Client: The site on my target, a CARDB domain-containing protein, features an aspartate in a short loop between two strands. The target sequence is: MAQYADIISIDASSEAASGSRVEITIRVKNTYSAPIAIKVAATLEYGAPPYPGTVIPVDWTNVDAQVTWPFSGYFYMPGQKVTVRVKSFWYGADGVWYADDEMTKTVNLASVGSPNISDFRIADFAKT

My starting antibody Fv is: VH: QVQLVQSGAEVKKPGSSVKVSCKASGYTFTDYIMSWVRQAPGQGLEWMGRISPKYDITNYAQKFQGRVTITADKSTSTAYMELSSLRSEDTAVYYCARGPPPDPPGNALDYWGQGTTVTVSS VL: QSVLTQPPSASGTPGQRVTISCSGSSSKDPFLPVNWYQQLPGTAPKLLIYDVNKRPRGVPDRFSGSKSGTSASLAISGLQSEDEADYYCAAWDPSLSSLVFGGGIKLTVL

Predicted starting complex, target first:
């Protein structure tokens, strides 16, 4: 159960084509009564361990009390589905980074021969 | 009710060491961080380091790393700060000050000792 | 070499409101959370404001704190002669693993 650094969401497309850039936003709420330092670590899981590096560098920011902060990152979609695993951390008075919340998001590999009609509109093609 | 009582004034020669004590009462000693802050004559406050007696975790300001040792004796509810290789610029009032509990966020120093004057002269 | 900057002095007259500032060096940093200390001449510092804007028991409500970006402010309304003191802001800097004090500001009540 999250104590001070609650992961609210992992916002990313539910699918992406191989080689495409996938934008990701991890929203973390400070539920403490004062500003605190929060950081996230996010890794891609696909294939076999060890998994490739982080999609958001482990870095911290001040988050005001009761504010939800958007941590932004991206990755390039590999040739298979991925699980993005996110961990949140808060900085204790003793100078220790405490692990708090964890959440995952799956991004599926989009099929080339299987378009999602709801994602394609005639107006979108006319703009190119 | 919360009290921090420090040891008496000291006069030291350059190159020697000083160990200042801070006896806590009126609260559970191991539940709170203890910091040490000094103030040279006519100067501002300078944080030296801290200890969590509960976890025996210390942090030292980089300026004092290698010269300062902060310890705590849980059985006597007493914190100690020892500063070695003293120089004339170490002449200051040394305060202990209670910090927050170690686990939650925070850094406020809510109760302060009376101060201990350390004079370093040749 | 403090990362928290305060003007060296301020003044006011009794009954006035004065605002004392404290500025960090970075828009991302390091006011986690800002606390304020009052030091009367010849005495130990006293916690005045913690966690940006909270008052400990016994501190009058004419003292208030606020924060905007990398700046923190202490406001003293209804200024009194006993408010003449040095005022320090302080914040924890996780990158230094250190508590950082501002240089202090001498408030004179005229």
């Amino acid at each position: 159960m999250a104590q001070y650094a609650d992961i609210i969401s992992i916002d990313a497309s539910s699918e992406a084509a191989s080689g495409s850039r996938v934008e990701i936003t991890i929203r973390v709420k400070n539920t403490y009564s004062a500003p605190i330092a929060i950081k996230v670590a996010a890794t891609l899981e696909y294939g076999a361990p060890p998994y490739p590096g982080t999609v958001i560098p482990v870095d911290w920011t001040n988050v005001d009390a009761q504010v939800t902060w958007p941590f932004s990152g991206y990755f390039y979609m590999p040739g298979q589905k991925v699980t993005v695993r996110v961990k949140s951390f808060w900085y204790g008075a003793d100078g220790v980074w405490y692990a708090d919340d964890e959440m995952t998001k799956t991004v599926n590999l989009a099929s080339v021969g299987s378009p999602n009609i709801s994602d394609f509109r005639i107006a979108d093609f006319a703009k190119t | 009710q919360v009290q921090l009582v420090q040891s008496g004034a000291e006069v030291k020669k350059p190159g020697s060491s000083v160990k200042v004590s801070c006896k806590a009462s009126g609260y559970t000693f191991t539940d709170y961080i203890m910091s040490w802050v000094r103030q040279a004559p006519g100067q501002g406050l300078e944080w030296m380091g801290r200890i969590s007696p509960k976890y025996d975790i210390t942090n030292y300001a980089q300026k004092f790393q290698g010269r300062v040792t902060i310890t705590a004796d849980k059985s006597t509810s007493t914190a100690y700060m020892e500063l070695s290789s003293l120089r004339s610029e170490d002449t200051a009032v040394y305060y202990c000050a209670r910090g927050p509990p170690p686990d939650p966020p925070g850094n406020a120093l809510d109760y302060w000792g009376q101060g201990t004057t350390v004079t370093v002269s040749s | 070499q403090s990362v928290l900057t305060q003007p060296p002095s301020a003044s006011g007259t009794p009954g006035q409101r004065v605002t004392i500032s404290c500025s960090g060096s970075s828009s991302k940093d390091p006011f986690l959370p800002v606390n304020w200390y009052q030091q009367l001449p010849g005495t130990a510092p006293k916690l005045l404001i913690y966690d940006v804007n909270k008052r400990p028991r016994g501190v009058p409500d004419r003292f208030s704190g606020s924060k905007s970006g990398t700046s923190a402010s202490l406001a003293i309304s209804g200024l009194q002669s006993e408010d003449e003191a040095d005022y320090y802001c302080a914040a924890w800097d996780p990158s230094l693993s250190s508590l950082v004090f501002g240089g202090g500001i001498k408030l004179t009540v005229l």

Consultant: That is target D94, numbering sequentially along each chain. Heavy-chain loops gather around it and target A93, while the light chain covers a patch including target P35, W60 and Y91. Every structure and outcome we discuss is computed, and none is measured in an experiment.

Client: The first round is heavy-chain P105L, in CDR-H3. What happens?

Consultant: The proline nestles among target Y4, Y32, I36 and W90, and its backbone hydrogen-bonds to that Y32. With leucine, predicted affinity is lower. No reliable pose emerges, but this aromatic pocket may prefer a compact, rigid ring.

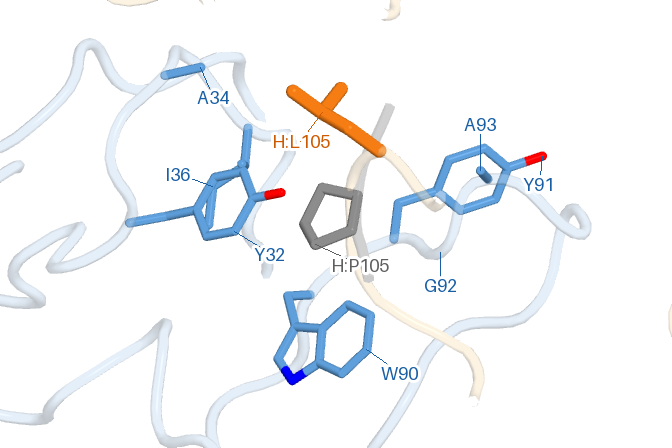
Heavy-chain P105L is shown with the old side chain gray, the new one orange, and target residues including Y32, I36 and W90 blue. Only one of the repeated predictions is pictured each time, with dashes for its possible hydrogen bonds; a bond that most other predictions lack is treated as absent in the text.

Client: And light-chain K28G, in CDR-L1?

Consultant: The lysine's backbone hydrogen-bonds to target N62. Glycine comes out behind in the prediction. Its placement is uncertain; losing the side chain may loosen the loop or remove a useful charge.

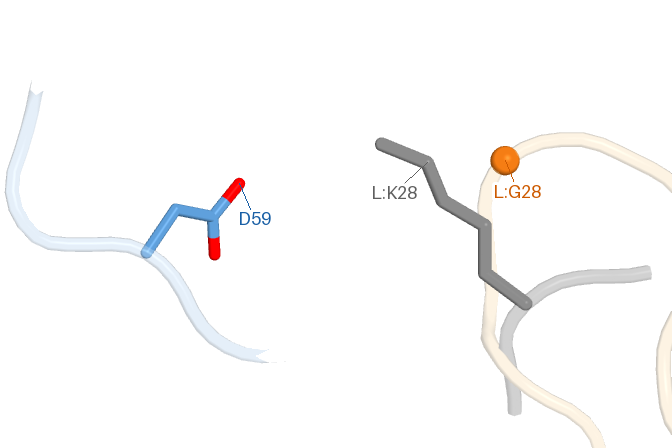
Light-chain K28G is overlaid on the earlier pose beside target D59.

Client: What about heavy-chain S52V, in CDR-H2?

Consultant: The serine has no lasting contact with the target. The mutation is predicted to strengthen binding, so this variant becomes the reference, the design that we build on and compare against. Valine rests against target D94, which heavy-chain I33 stops touching. Its branched side chain probably fills that space better.

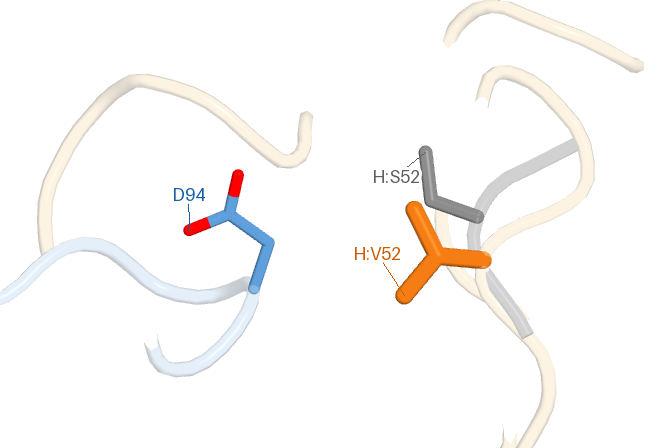
Heavy-chain S52V appears with target D94.

Client: How does light-chain K28V fare?

Consultant: In this reference, the lysine forms a salt bridge with target D59 and a hydrogen bond to the backbone of target W60. Predicted affinity is much lower with valine. There is no dependable structure, but a short hydrocarbon side chain can supply neither interaction, which plausibly explains the drop.

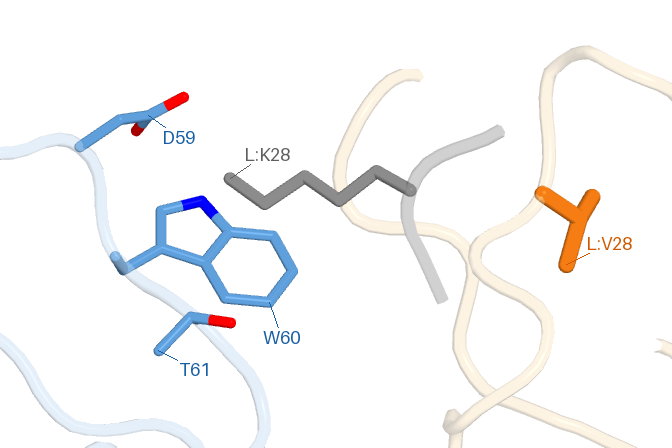
Light-chain K28V is superimposed on the earlier pose near target D59, W60 and T61.

Client: In the same loop, what does light-chain L32F do?

Consultant: The leucine only grazes target N62. Predicted affinity is essentially unchanged, and the reference keeps leucine. Phenylalanine lies more fully against that asparagine, apparently to no net benefit.

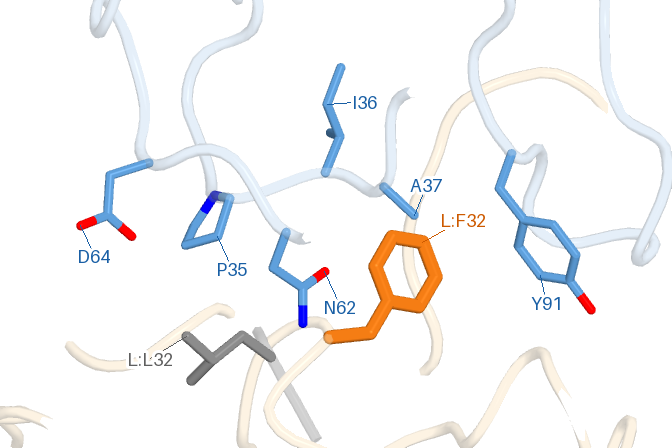
Light-chain L32F is drawn among target residues including A37, N62 and Y91.

Client: And light-chain P94I, in CDR-L3?

Consultant: The proline sits against target W60 and Y91. The predicted effect is positive, and the mutation joins the reference. Isoleucine touches the same rings, while light-chain K54 loses a hydrogen bond to the backbone of target S33. A larger hydrophobic side chain may fit the aromatic surface better, though the contacts alone don't show why.

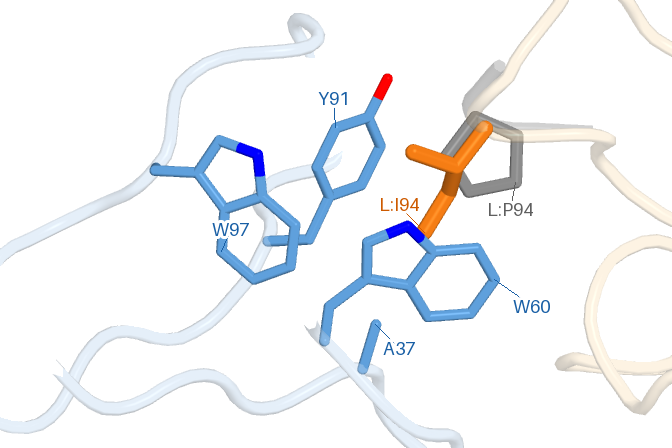
Light-chain P94I is shown with target A37, W60, Y91 and W97.

Client: What happens with light-chain K28L?

Consultant: Here the lysine just brushes target W60 and N62. Leucine comes out far behind in the prediction and cannot be placed reliably. Such faint contacts don't explain that, although the earlier salt bridge suggests the charge matters.

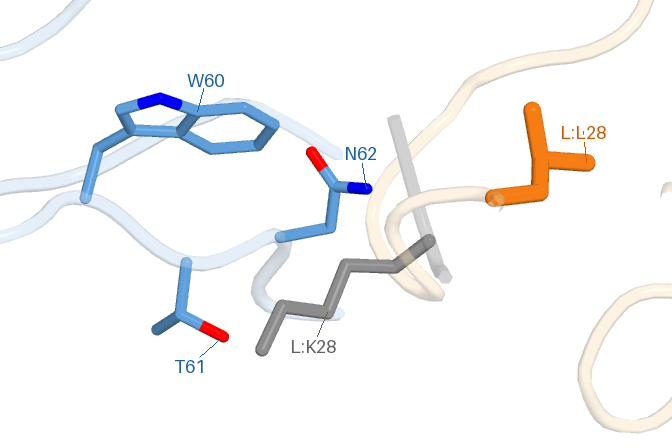
Light-chain K28L is laid over the earlier pose by target W60, T61 and N62.

Client: What about heavy-chain P102L/G106Y, both in CDR-H3?

Consultant: The proline leans on target D94 and shares backbone hydrogen bonds with target A93 and D94; the glycine scarcely reaches that alanine. The pair is predicted to weaken binding and is left out. Leucine merely skims target D94 and Y98, and tyrosine skims target Y32 and A93. Heavy-chain I33 replaces heavy-chain V52 against the aspartate, and light-chain D51 gains a hydrogen bond to target Y32. The lost backbone pairing is a likely cost, but neither mutation is isolated.

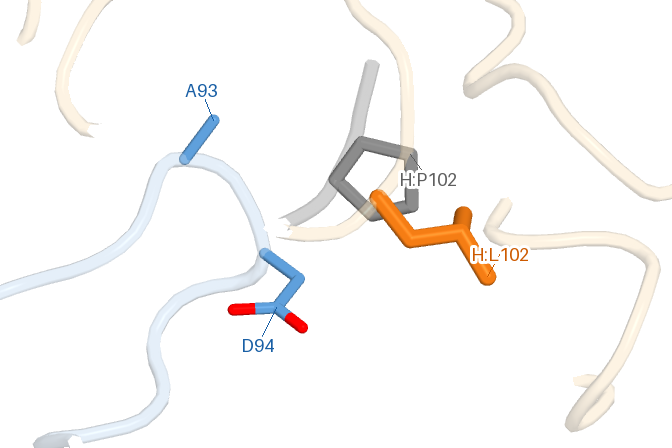
Heavy-chain P102L appears beside target A93 and D94.

Client: How does heavy-chain P105I compare with the reference?

Consultant: The proline still occupies the pocket of target Y4, Y32, I36 and W90. The predicted effect is strongly negative. No trustworthy pose results, but as with leucine, hydrophobicity seems a poor substitute for proline's shape and backbone constraint.

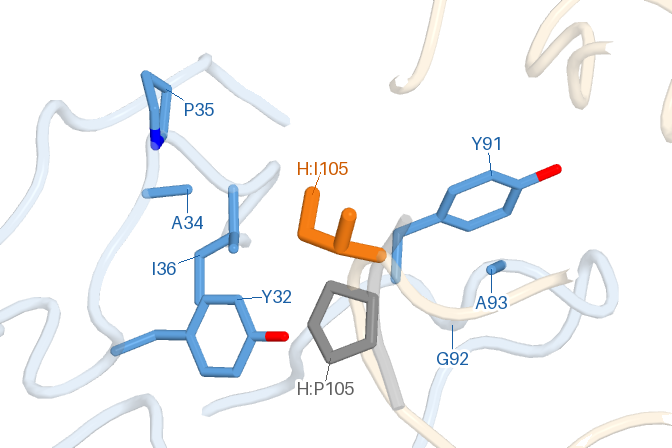
Heavy-chain P105I is drawn with target residues including Y32, I36 and A93.

Client: And heavy-chain P102I together with light-chain I94P?

Consultant: The heavy-chain proline pairs its backbone with target A93 and D94, and the light-chain isoleucine covers target W60 and Y91. Predicted affinity is far lower, with the binding geometry unresolved. This round undoes a favorable mutation and may also disturb the backbone pairing; their shares cannot be separated.

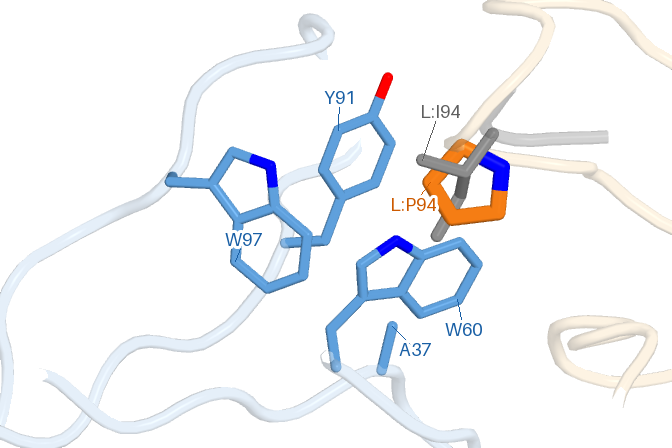
Light-chain I94P is pictured near target A37, W60, Y91 and W97.

Client: What does light-chain K28V/D29N give?

Consultant: Both original CDR-L1 residues lightly touch target W60 and N62. The variant falls far behind in the prediction, without a credible pose. That matches the other replacements of this lysine and says little about the asparagine itself.

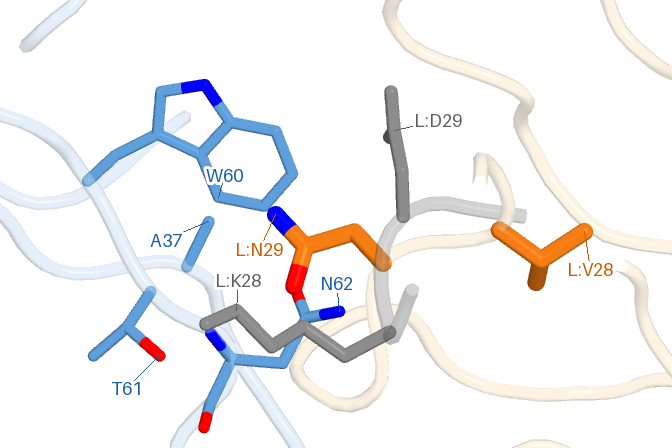
Light-chain K28V/D29N is overlaid on the earlier pose with target A37, W60, T61 and N62.

Client: How about heavy-chain P105D?

Consultant: This replaces the ring lying against target Y4, Y32, I36 and W90. Aspartate is predicted to weaken binding greatly. Its position is unclear, but it presumably sacrifices proline's shape while bringing a charge into a largely nonpolar pocket.

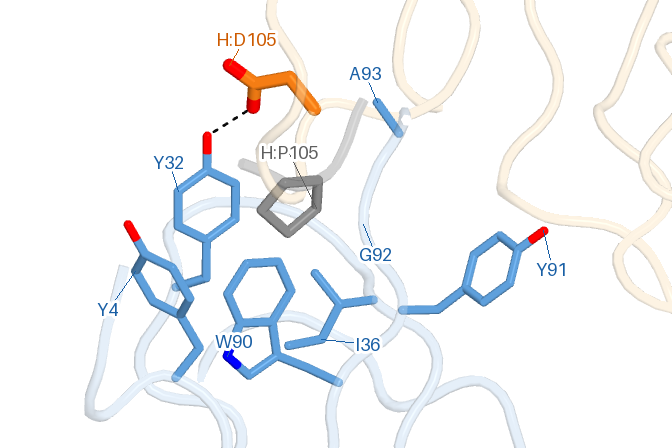
Heavy-chain P105D is shown amid target residues including Y4, Y32, I36 and W90.

Client: What does light-chain L32F do in the present reference?

Consultant: The leucine now rests on target N62. The prediction is again about level, so leucine stays. Phenylalanine lies against target A37 instead, and light-chain I94 picks up target W97. The position seems to accommodate either hydrophobic side chain.

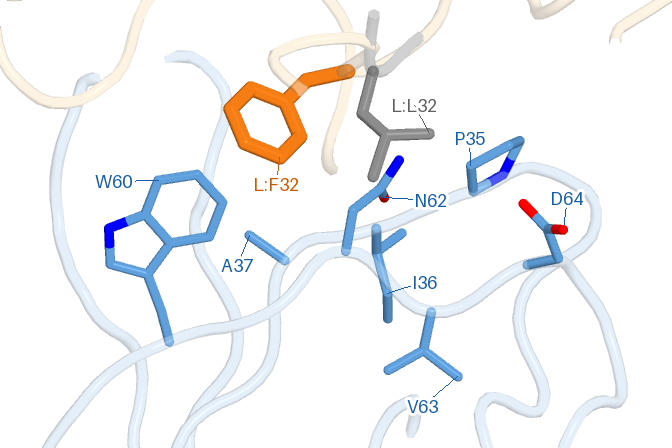
Light-chain L32F appears with target residues including A37, W60 and N62.

Client: And heavy-chain I33W/P100I?

Consultant: These residues, in CDR-H1 and CDR-H3 respectively, both press against target A93. The predicted effect is heavily negative, and no convincing complex emerges. Larger side chains may crowd the target loop, or losing proline may reshape CDR-H3; either mutation could be responsible.

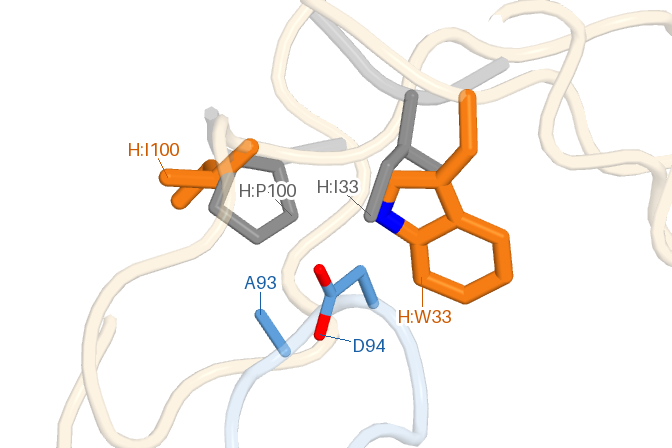
Heavy-chain I33W/P100I is drawn beside target A93 and D94.

Client: What about light-chain S95F, in CDR-L3?

Consultant: The serine makes no consistent contact with the target. Predicted affinity is much lower with phenylalanine, which makes none either. In CDR-L2, light-chain V52 leaves target P35, and light-chain K54 trades its hydrogen bond with target S33 for one to that residue's backbone. The bulk may shift the light chain, but these changes hardly explain so large a loss.

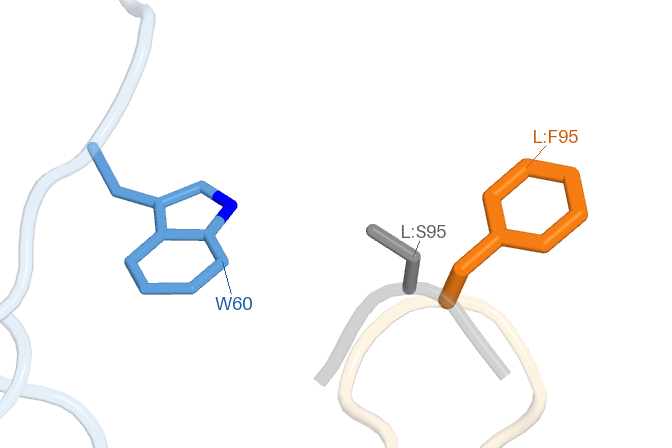
Light-chain S95F is pictured with target W60.

Client: How does heavy-chain Y55R/P104K fare?

Consultant: The CDR-H2 tyrosine only grazes target D94, and the CDR-H3 proline shares a backbone hydrogen bond with target A93. The pair comes out ahead in the prediction and enters the reference. Arginine forms a salt bridge with target D94 and a hydrogen bond to target Y98. Lysine preserves the backbone bond, and heavy-chain D103 now meets target Y98. The new charge pairing is a plausible cause, though neither mutation can be credited alone.

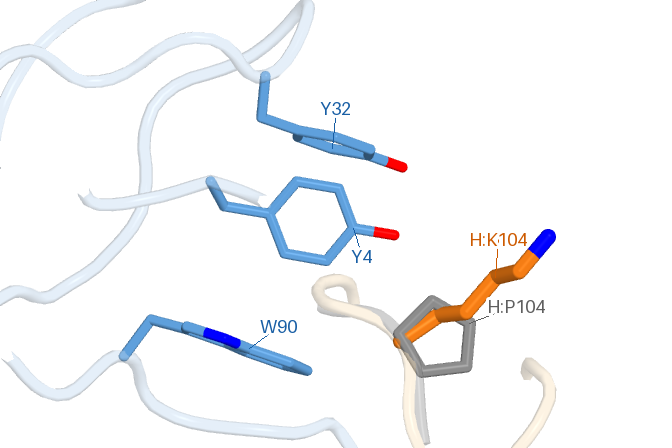
Heavy-chain P104K is shown near target Y4, Y32 and W90.

Client: Which design ranks highest overall?

Consultant: The one carrying heavy-chain S52V/Y55R/P104K and light-chain P94I. Its predicted affinity is far higher than that of the starting Fv, and its interface is modelled with confidence. Its sequence is: VH: QVQLVQSGAEVKKPGSSVKVSCKASGYTFTDYIMSWVRQAPGQGLEWMGRIVPKRDITNYAQKFQGRVTITADKSTSTAYMELSSLRSEDTAVYYCARGPPPDKPGNALDYWGQGTTVTVSS VL: QSVLTQPPSASGTPGQRVTISCSGSSSKDPFLPVNWYQQLPGTAPKLLIYDVNKRPRGVPDRFSGSKSGTSASLAISGLQSEDEADYYCAAWDISLSSLVFGGGIKLTVL

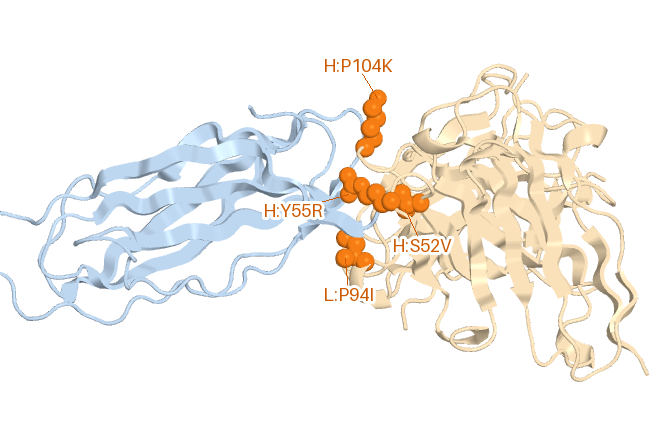
The whole final complex shows the target in pale blue, the binder in pale orange, and side chains that differ from the start as orange spheres.

Client: So what does this target want from a binder?

Consultant: The predictions favor a close fit around target A93 and D94. Heavy-chain R50 hydrogen-bonds to that loop's backbone, heavy-chain V52 adds a small hydrophobic contact, and heavy-chain R55 offers a complementary charge. Heavy-chain P102 and K104 pair with the loop through their backbones, while heavy-chain I33 and P100 flank the alanine. The neighboring aromatic pocket favors heavy-chain P105 over leucine, isoleucine or aspartate.

On the other side, they favor light-chain K28 within reach of target D59, and hydrophobic light-chain I94 against target W60 and Y91, with light-chain W92 also engaging that tyrosine. Light-chain position 32 accepts leucine or phenylalanine.

They disfavor glycine or aliphatic replacements for light-chain K28, and phenylalanine at light-chain position 95, even though it lacks steady target contact. Bulkier residues at heavy-chain positions 33, 100, 102 and 106 also look unfavorable, although that evidence comes only from paired mutations.